A phenylalanine on one strand of the target lay near the middle of this binding site, with a helix rich in glutamate and lysine on one side and a loop with exposed backbone on the other. The target was an archaeal Nudix hydrolase domain-containing protein, and the binder was a nanobody. Every verdict on binding came from a predicted interface, so structures and outcomes alike were computed, not measured.

Target sequence: MEEMLDVVNENDEVLRQASRKEAEAKGLLYRASHVFVFFDGRIIVEKRSQEKSKRPGHYSIVGETVQAGENFEHAARRGVHEETGLMAENLRLLRKIIIHDEKEKDNMVSSVFMCQGTGTIKKQDSEVEEILFMGEKEIEEFIKKEKKITPAFIAAFNVYKEAKND

Starting nanobody: QVQLVESGGGLVQAGGSLRLSCGASGTGINVNQMGWYRQASGKQRELVASILRSGFATYADSVKGRFTISRDNAKNTVYLQMNSLKPEDTAVYYCKAYATPSRIVSGYWGQGTQVTVSS

Computed backbone of the complex, before any changes:
């Protein structure tokens, strides 16, 4: 059974549904959630599995495609659990943004969240090659020097820094 | 079960150098991120330096330019070269490692090693 997504316009209005394969092939704008998961006082940063079709081996925060009929918050909680084994507590929306990845033709309306991750970390090997723990200053330095950073990570981190200053 | 064994602490005069080592051991472990923390008497434990498996390193502002963290991935060992030591560097230094003896990712601490810098 192929995963179905909601295709949206830039105002986050649902236009129709499409399969994940169609959305990827045509670069359709779909919904995603990205989550700054705090564990042990630090943010979880993931190295994407080499098996990922887009941006393999790149570093990002927890990210999850929103399925057709799913809301952003449910996708965020599901993504945290599926990728790390943690439960998302105190999930808070920071901002909704549009992310364009020109190299991958990957376009999304993303809701950026933060939460406390609780439980025991269990890595999902098919999705995640490595789980890392970074503070905000470490992420700033890492993004400046590491070449394999997803555009979503950069955009979401800018949201995080702006929201923290509020 | 993952075990961290620290060595290299001691007494040194200001301006001197020390090199700390910490080896991680355990059957089937995959050691990811490693780092050094320190705790001076009456103070909170603080991050001194951390290092990823790739070799990417991050330092506390108070030690930049004086301390160098490095690792030997084959030996699951992390090092802290401490140069131009100051009395303010006096603390118990703790090794920390994140490791996956299975798919479960856990953080582990060493027992600590005392560094004392005399004026």
């Amino acid at each position: 059974m192929e995963e179905m997504l909601d295709v949206v316009n830039e105002n986050d209005e649902v236009l129709r549904q499409a399969s994940r394969k169609e959305a990827e092939a045509k670069g359709l704008l779909y919904r995603a959630s990205h989550v700054f998961v705090f564990f042990d006082g630090r943010i979880i940063v993931e190295k994407r599995s080499q098996e990922k079709s887009k941006r393999p081996g790149h570093y990002s925060i927890v990210g999850e495609t929103v399925q057709a009929g799913e809301n952003f918050e449910h996708a965020a909680r599901r993504g945290v659990h599926e990728e790390t084994g943690l439960m998302a507590e105190n999930l808070r929306l920071l901002r909704k943004i549009i992310i364009h990845d020109e190299k991958e033709k990957d376009n999304m309306v993303s809701s950026v969240f933060m939460c406390q991750g609780t439980g025991t970390i269990k890595k999902q090997d098919s999705e995640v090659e490595e789980i890392l723990f970074m503070g905000e200053k470490e992420i700033e330095e890492f993004i400046k020097k590491e070449k394999k950073i997803t555009p979503a990570f950069i955009a979401a981190f800018n949201v995080y820094k702006e929201a923290k200053n509020d | 079960q993952v075990q961290l064994v620290e060595s290299g602490g001691g007494l040194v005069q200001a301006g001197g150098s020390l090199r700390l080592s910490c080896g991680a051991s355990g059957t089937g472990i995959n050691v990811n991120q490693m780092g050094w923390y320190r705790q001076a008497s009456g103070k909170q434990r603080e991050l001194v330096a951390s290092i990823l498996r790739s070799g990417f390193a991050t330092y506390a502002d108070s030690v930049k330019g004086r301390f160098t963290i490095s690792r030997d991935n084959a030996k699951n060992t992390v090092y802290l070269q401490m140069n131009s030591l100051k009395p303010e560097d006096t603390a118990v230094y703790y090794c920390k490692a994140y490791a996956t003896p299975s798919r479960i990712v856990s953080g582990y601490w060493g027992q600590g090693t005392q560094v004392t810098v005399s004026s």

Numbering ran sequentially along each chain, without an antibody scheme. The nanobody's CDR1 met the strand at that phenylalanine, target F133. CDR2 covered the helix around target E138, E141 and F142, while CDR3 followed target T120 to K123. Each candidate was made by mutating the incumbent, the best nanobody so far, and was compared with it.

## Candidate 1: N32Q and I104F

N32Q lengthened a CDR1 residue that only grazed target E130 and I131. I104F put a ring in CDR3, where isoleucine had rested against target T120.

The candidate ranked worse, and the starting design stayed in place. Q32 remained at the margin, while F104 reached target K122 as well as T120. The contacts did not explain the decline, and neither mutation could be singled out.

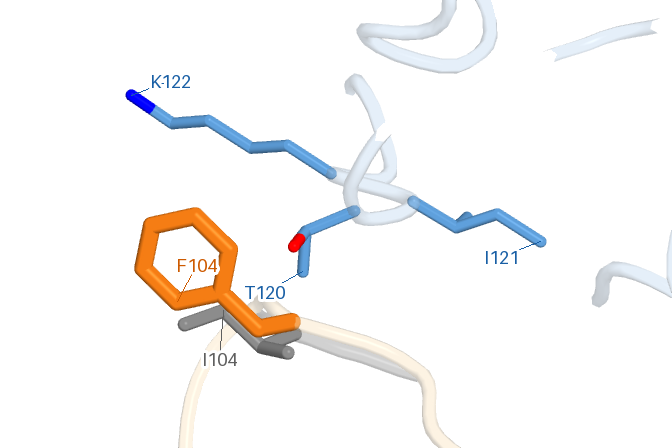
I104F is shown near target T120, I121 and K122, with the old side chain gray, the new one orange and target residues blue. Throughout, dashed lines are the polar contacts of just the one model drawn; the description keeps to bonds found in a majority of the models.

## Candidate 2: Q33K and F56Y

Q33K replaced a CDR1 glutamine that hydrogen-bonded to the backbone of target F133. F56Y added a hydroxyl to a CDR2 ring lying against target E141, F142 and K145.

Predicted affinity decreased sharply, and both mutations were dropped. The complex could not be modelled reliably, so no new contacts could be read. Lysine, which brings a charge and cannot accept hydrogen bonds, may have been a poor substitute for the amide, but the tyrosine could also have been responsible.

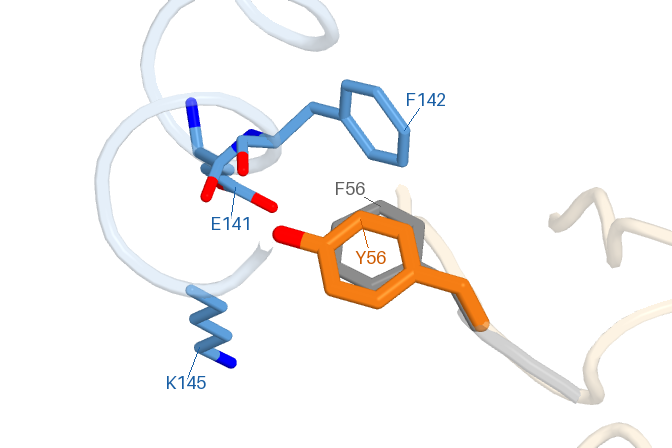
F56Y is laid onto the earlier design's pose beside target E141, F142 and K145.

## Candidate 3: N32P

N32P alone changed the CDR1 asparagine that skimmed target E130 and I131.

This mutation was predicted to stabilize the complex, and the candidate became the incumbent. P32 settled against target E130 and L132. Its compact, nonpolar ring probably suited the leucine surface and may have stiffened the loop. The gain came even though nanobody K96 lost a salt bridge, and Y98 a hydrogen bond, to target D40.

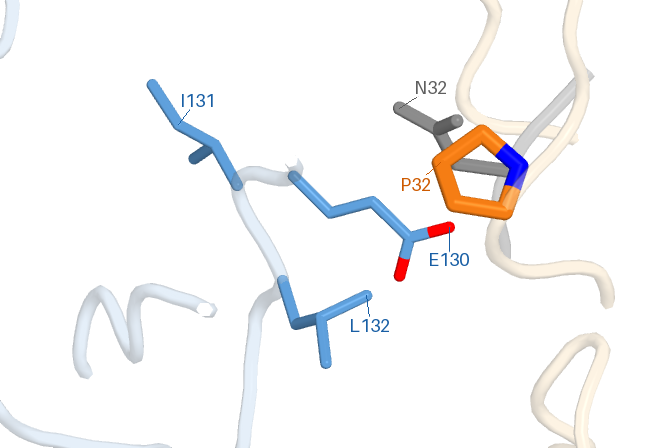
N32P is shown with target E130, I131 and L132.

## Candidate 4: L52I and R103G

L52I reshaped a CDR2 side chain that sat on target L132 and F142. R103G removed a CDR3 side chain from a residue whose only steady contact in the incumbent was a backbone hydrogen bond with target K123.

The pair ranked better and was carried forward. I52 touched the same hydrophobic residues, and G103 kept the backbone bond. Isoleucine may have fitted the patch more closely, but the unchanged contacts offered no explanation and could not divide the credit.

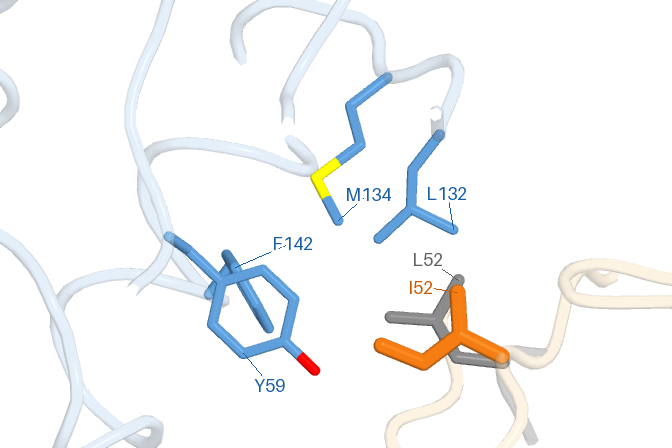
L52I is shown among target Y59, L132, M134 and F142.

## Candidate 5: T58S and P101I

T58S took a methyl group from a CDR2 threonine that touched and hydrogen-bonded to target E138. P101I changed a CDR3 residue with no lasting target contact.

Predicted affinity increased, making this the new incumbent. S58 still lay against target E138 but now bonded to E141, while I101 found no steady partner. Nanobody Y98 regained its bond to target D40, and I104 reached target K122. A smaller hydroxyl residue may have sat more easily between the glutamates, although releasing the proline's constraint on CDR3 could have mattered as much.

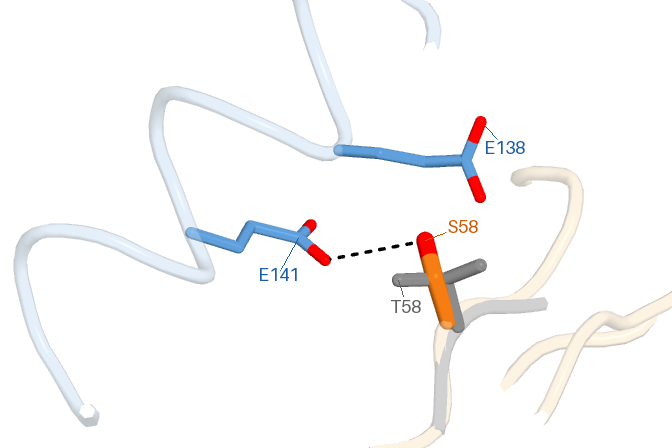
T58S is shown beside target E138 and E141.

## Candidate 6: Q33H and S54T

Q33H exchanged the glutamine that both lay against target F133 and bonded to its backbone. S54T enlarged a CDR2 serine that just brushed target Y59.

The mutations were predicted to destabilize the complex and were discarded. H33 preserved both interactions, T54 stayed peripheral, and nanobody S50 gained a hydrogen bond to target E138. Nothing in these contacts accounted for the loss, though a rigid imidazole may have made the backbone bond with poorer geometry.

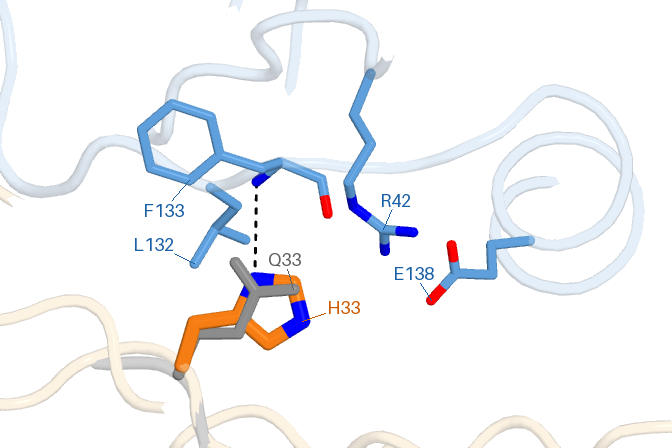
Q33H is shown with target R42, L132, F133 and E138.

## Candidate 7: Y98F and G103F

Y98F removed the hydroxyl from a CDR3 tyrosine that bonded to target D40 and leaned on F133. G103F added a ring to the glycine whose backbone paired with target K123.

The candidate ranked about level with the incumbent, which was retained. F98 stayed on target F133 without the D40 bond, and F103 kept its backbone bond while touching target D125. Nanobody S58 lost its bond to target E141, and K96 lost its D40 salt bridge, which the incumbent had recovered. Either these polar links were worth little or the added packing offset them.

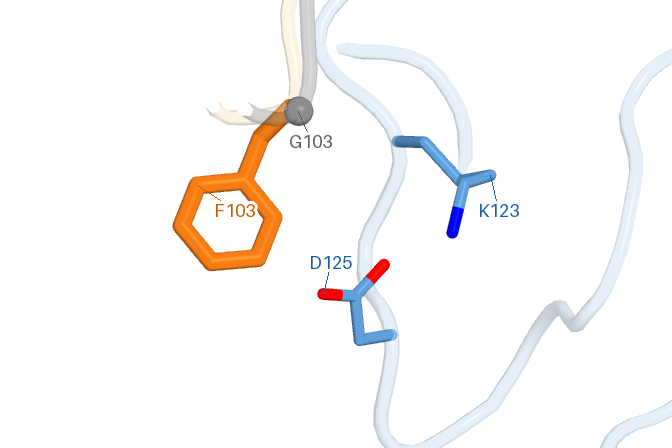
G103F is shown near target K123 and D125.

## Candidate 8: S50A and K96R

S50A changed a CDR2 serine in faint contact with target R42 and E138. K96R swapped the CDR3 lysine paired with target D40 for another positive residue.

Predicted affinity was essentially unchanged, and neither mutation was kept. R96 maintained the salt bridge, and A50 only grazed target E138. Nanobody S58 switched its hydrogen bond from target E141 to E138, and Y98 let go of target D40. The aspartate appeared to accept either cation.

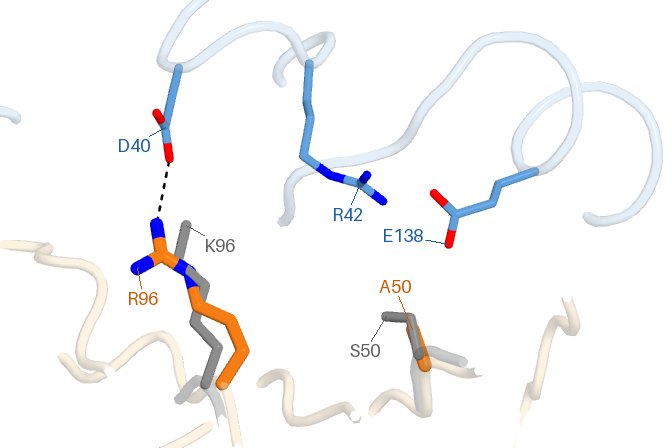
K96R and S50A are shown with target D40, R42 and E138.

## Candidate 9: Q33F and Y98F

Q33F replaced the glutamine bonded to the backbone of target F133. Y98F again removed the hydroxyl directed at target D40.

This candidate ranked far worse and was set aside. F33 left target F133 for R42, and nanobody P32 lost contact with target E130. F98 lay against target F39, D40 and F133, and new hydrogen bonds from nanobody Y37 to target R42 and from S50 to target E138 brought no rescue. Because Y98F had been tolerated in candidate 7, suspicion fell on Q33F, whose ring could not form the backbone hydrogen bond.

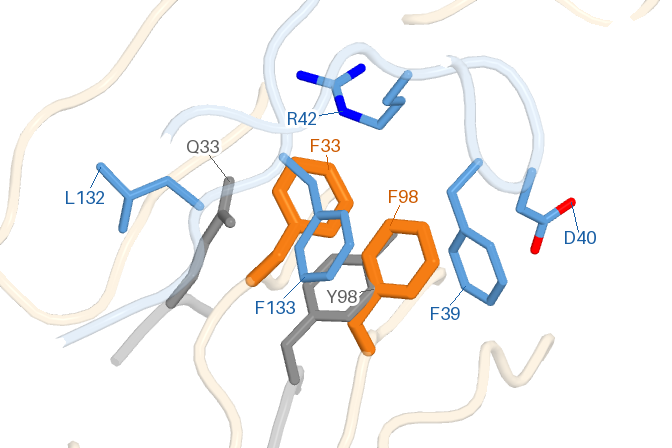
Y98F and Q33F are shown among target F39, D40, R42, L132 and F133.

## Candidate 10: R53G and Y98W

R53G deleted the CDR2 side chain that formed a salt bridge with target E130. Y98W enlarged the ring that met target D40 and F133.

The predicted stability of the complex hardly moved, so the incumbent stood. G53 had no steady contact, W98 lay on target F39 and F133 without bonding to D40, and nanobody S58 lost its bond to target E141. The salt bridge may have been worth little, as is common for exposed ion pairs, or tryptophan may have compensated.

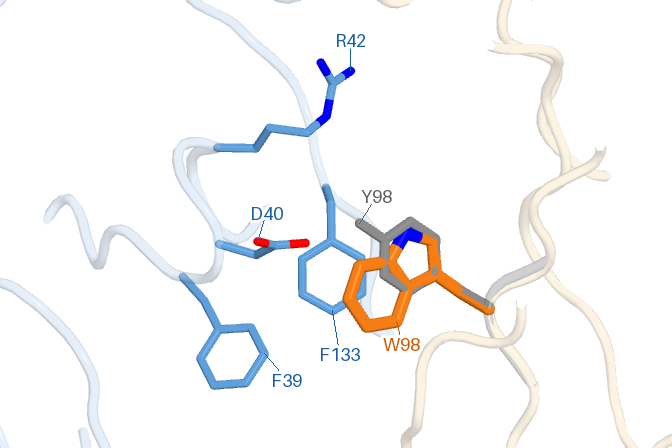
Y98W is shown with target F39, D40, R42 and F133.

## Candidate 11: G103R and S106G

G103R restored the original arginine at the backbone contact with target K123. S106G trimmed a CDR3 serine that had no regular partner.

The ranking was about the same, and the incumbent remained. R103 made only the backbone bond, and G106 made no steady contact. This hinted that removing the arginine had not been the main benefit in candidate 4, although the second mutation clouded the comparison.

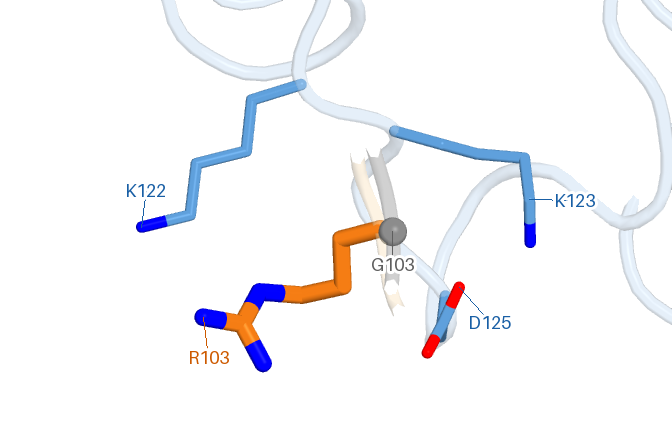
G103R is shown near target K122, K123 and D125.

## Candidate 12: P32N and G103R

P32N reverted the proline resting on target E130 and L132. G103R again replaced the glycine paired with target K123.

Predicted affinity held roughly steady, and the reversions were not adopted. N32 touched target E130 and bonded to the backbone of I131, while nanobody S50 bonded to target E138. R103 kept its backbone bond and lay along target K122 and D125, close to the lysine's like charge. Proline thus seemed dispensable in this background, perhaps because asparagine now had a bond of its own.

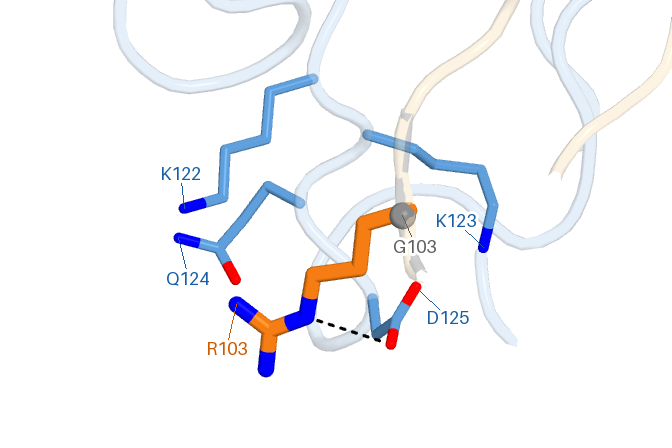
G103R is shown with target K122, K123, Q124 and D125.

## Candidate 13: Y98Q and I104M

Y98Q removed the aromatic ring that met target F133 and D40. I104M put a flexible chain in place of the isoleucine on target T120 and K122.

The candidate ranked no better or worse to any clear degree and was not kept. Q98 still touched target F133, and M104 retained both partners. Nanobody positions 96 and 98 lost their links to target D40, and S58 moved its bond from target E141 to E138. Covering F133 from position 98 apparently did not require a ring.

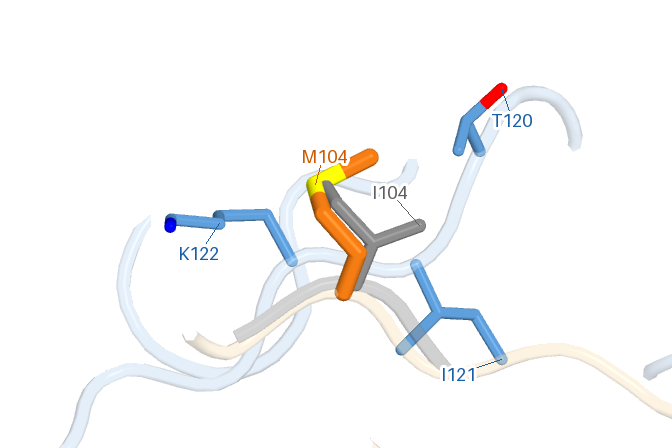
I104M is shown beside target T120, I121 and K122.

## Candidate 14: F56L and Y59S

F56L replaced the ring lying on target E141, F142 and K145. Y59S shortened a nanobody CDR2 tyrosine that grazed target K137.

Little changed in predicted affinity, leaving the incumbent in place. L56 covered target F142, K145 and E146, and S59 brushed target E141. Nanobody Y37 bonded to target R42, while L47 touched target E138 and S50 bonded to it. An aliphatic side chain seemed adequate on this helix, possibly helped by those additions.

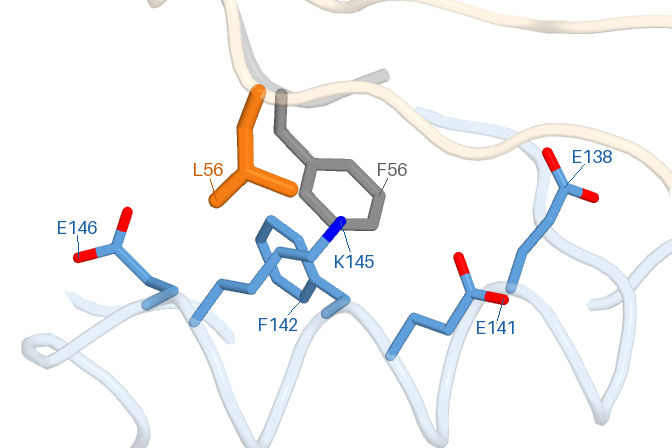
F56L is shown with target E138, E141, F142, K145 and E146.

## Candidate 15: F56I

F56I alone changed the same ring on target E141, F142 and K145.

The mutation was predicted neither to stabilize nor to destabilize the complex appreciably, and the incumbent kept its phenylalanine. Like leucine, I56 met target F142, K145 and E146. The nanobody Y37 and S50 bonds reappeared, the backbone of A57 bonded to target K145, and framework K64 no longer sat near the like charge of target K137. This single change suggested that hydrophobic bulk mattered more than aromaticity.

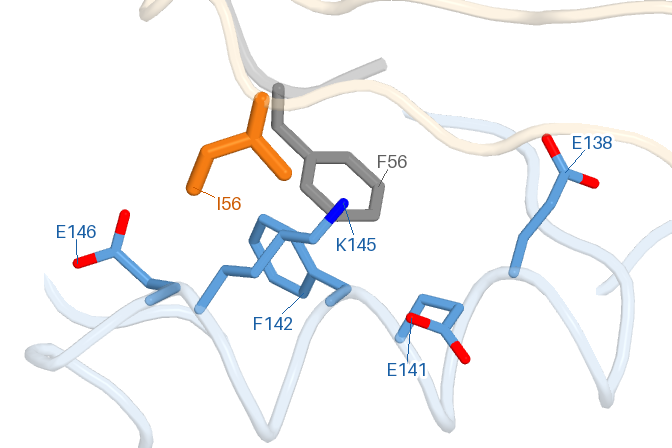
F56I is shown with target E138, E141, F142, K145 and E146.

## Candidate 16: P32V and F56P

P32V replaced the proline on target E130 and L132. F56P substituted proline for the ring spanning target E141, F142 and K145.

Predicted affinity decreased, and the pair was rejected. V32 kept both contacts, but P56 reached only target F142. The extra contacts from nanobody Y37, L47 and S50 returned without making up the deficit. Poorer coverage of the helix, or backbone strain from proline, was a plausible cause, though valine could not be cleared.

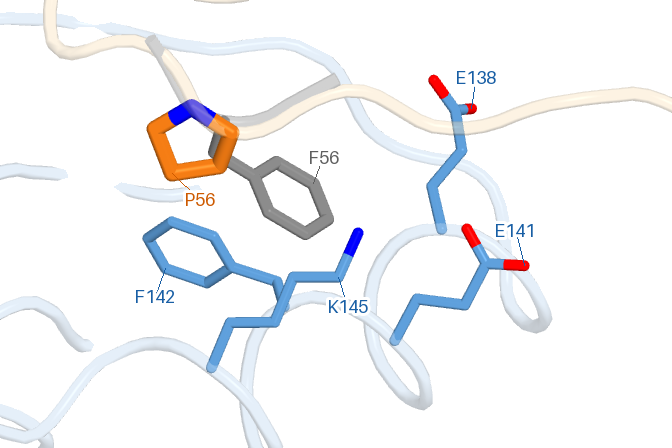
F56P is shown near target E138, E141, F142 and K145.

## Candidate 17: G103E

G103E placed a negative charge on the CDR3 residue whose backbone bonded to target K123.

It ranked about the same as the incumbent and was not retained. E103 preserved the backbone bond and formed a salt bridge with target K122, but also approached the like charge of target D125. Attraction and repulsion may have cancelled. More simply, the tolerance of glycine, phenylalanine, arginine and glutamate suggested that this position worked through its backbone.

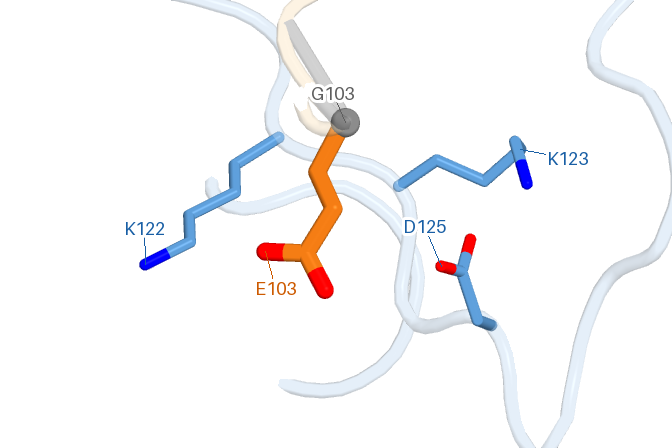
G103E is shown with target K122, K123 and D125.

## The final design

Candidate 5 was the best overall, carrying N32P, L52I, T58S, P101I and R103G. It ranked far better than the starting nanobody, and its interface was predicted with confidence.

Final nanobody: QVQLVESGGGLVQAGGSLRLSCGASGTGINVPQMGWYRQASGKQRELVASIIRSGFASYADSVKGRFTISRDNAKNTVYLQMNSLKPEDTAVYYCKAYATISGIVSGYWGQGTQVTVSS

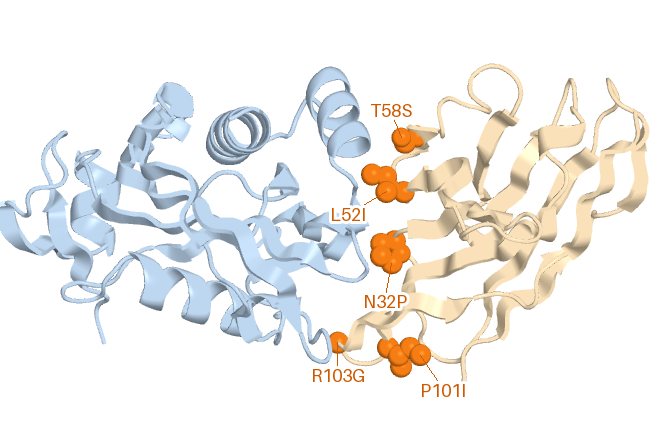
The final complex is shown with the target pale blue, the binder pale orange and side chains that differ from the start as orange spheres.

## What the target wanted

The predictions favored glutamine at nanobody position 33, lying against target F133 and bonding to its backbone. Every candidate with lysine, histidine or phenylalanine there ranked worse, though each carried a second mutation. They also favored hydrophobic cover for target L132 and F142, supplied by nanobody I52 and by phenylalanine, leucine or isoleucine at 56. Proline at 32 helped when introduced but was later replaceable by asparagine. A small hydroxyl residue at 58 suited target E138 and E141.

In CDR3, the favored design paired the backbones of nanobody positions 103 and 105 with target K123 and I121, with a nonpolar residue at 104 over target T120 and K122. V105 also touched target F133 but was never varied. Position 98 needed at most to reach F133, whereas the polar links to target D40 and E130 could be lost in candidates that held their rank. Framework D61 and K64 formed salt bridges with target K137 and E141, but their worth went untested.

The predictions argued chiefly against replacing Q33 and, less firmly, against proline or tyrosine at 56. They gave no reward for adding bulk or charge at 103.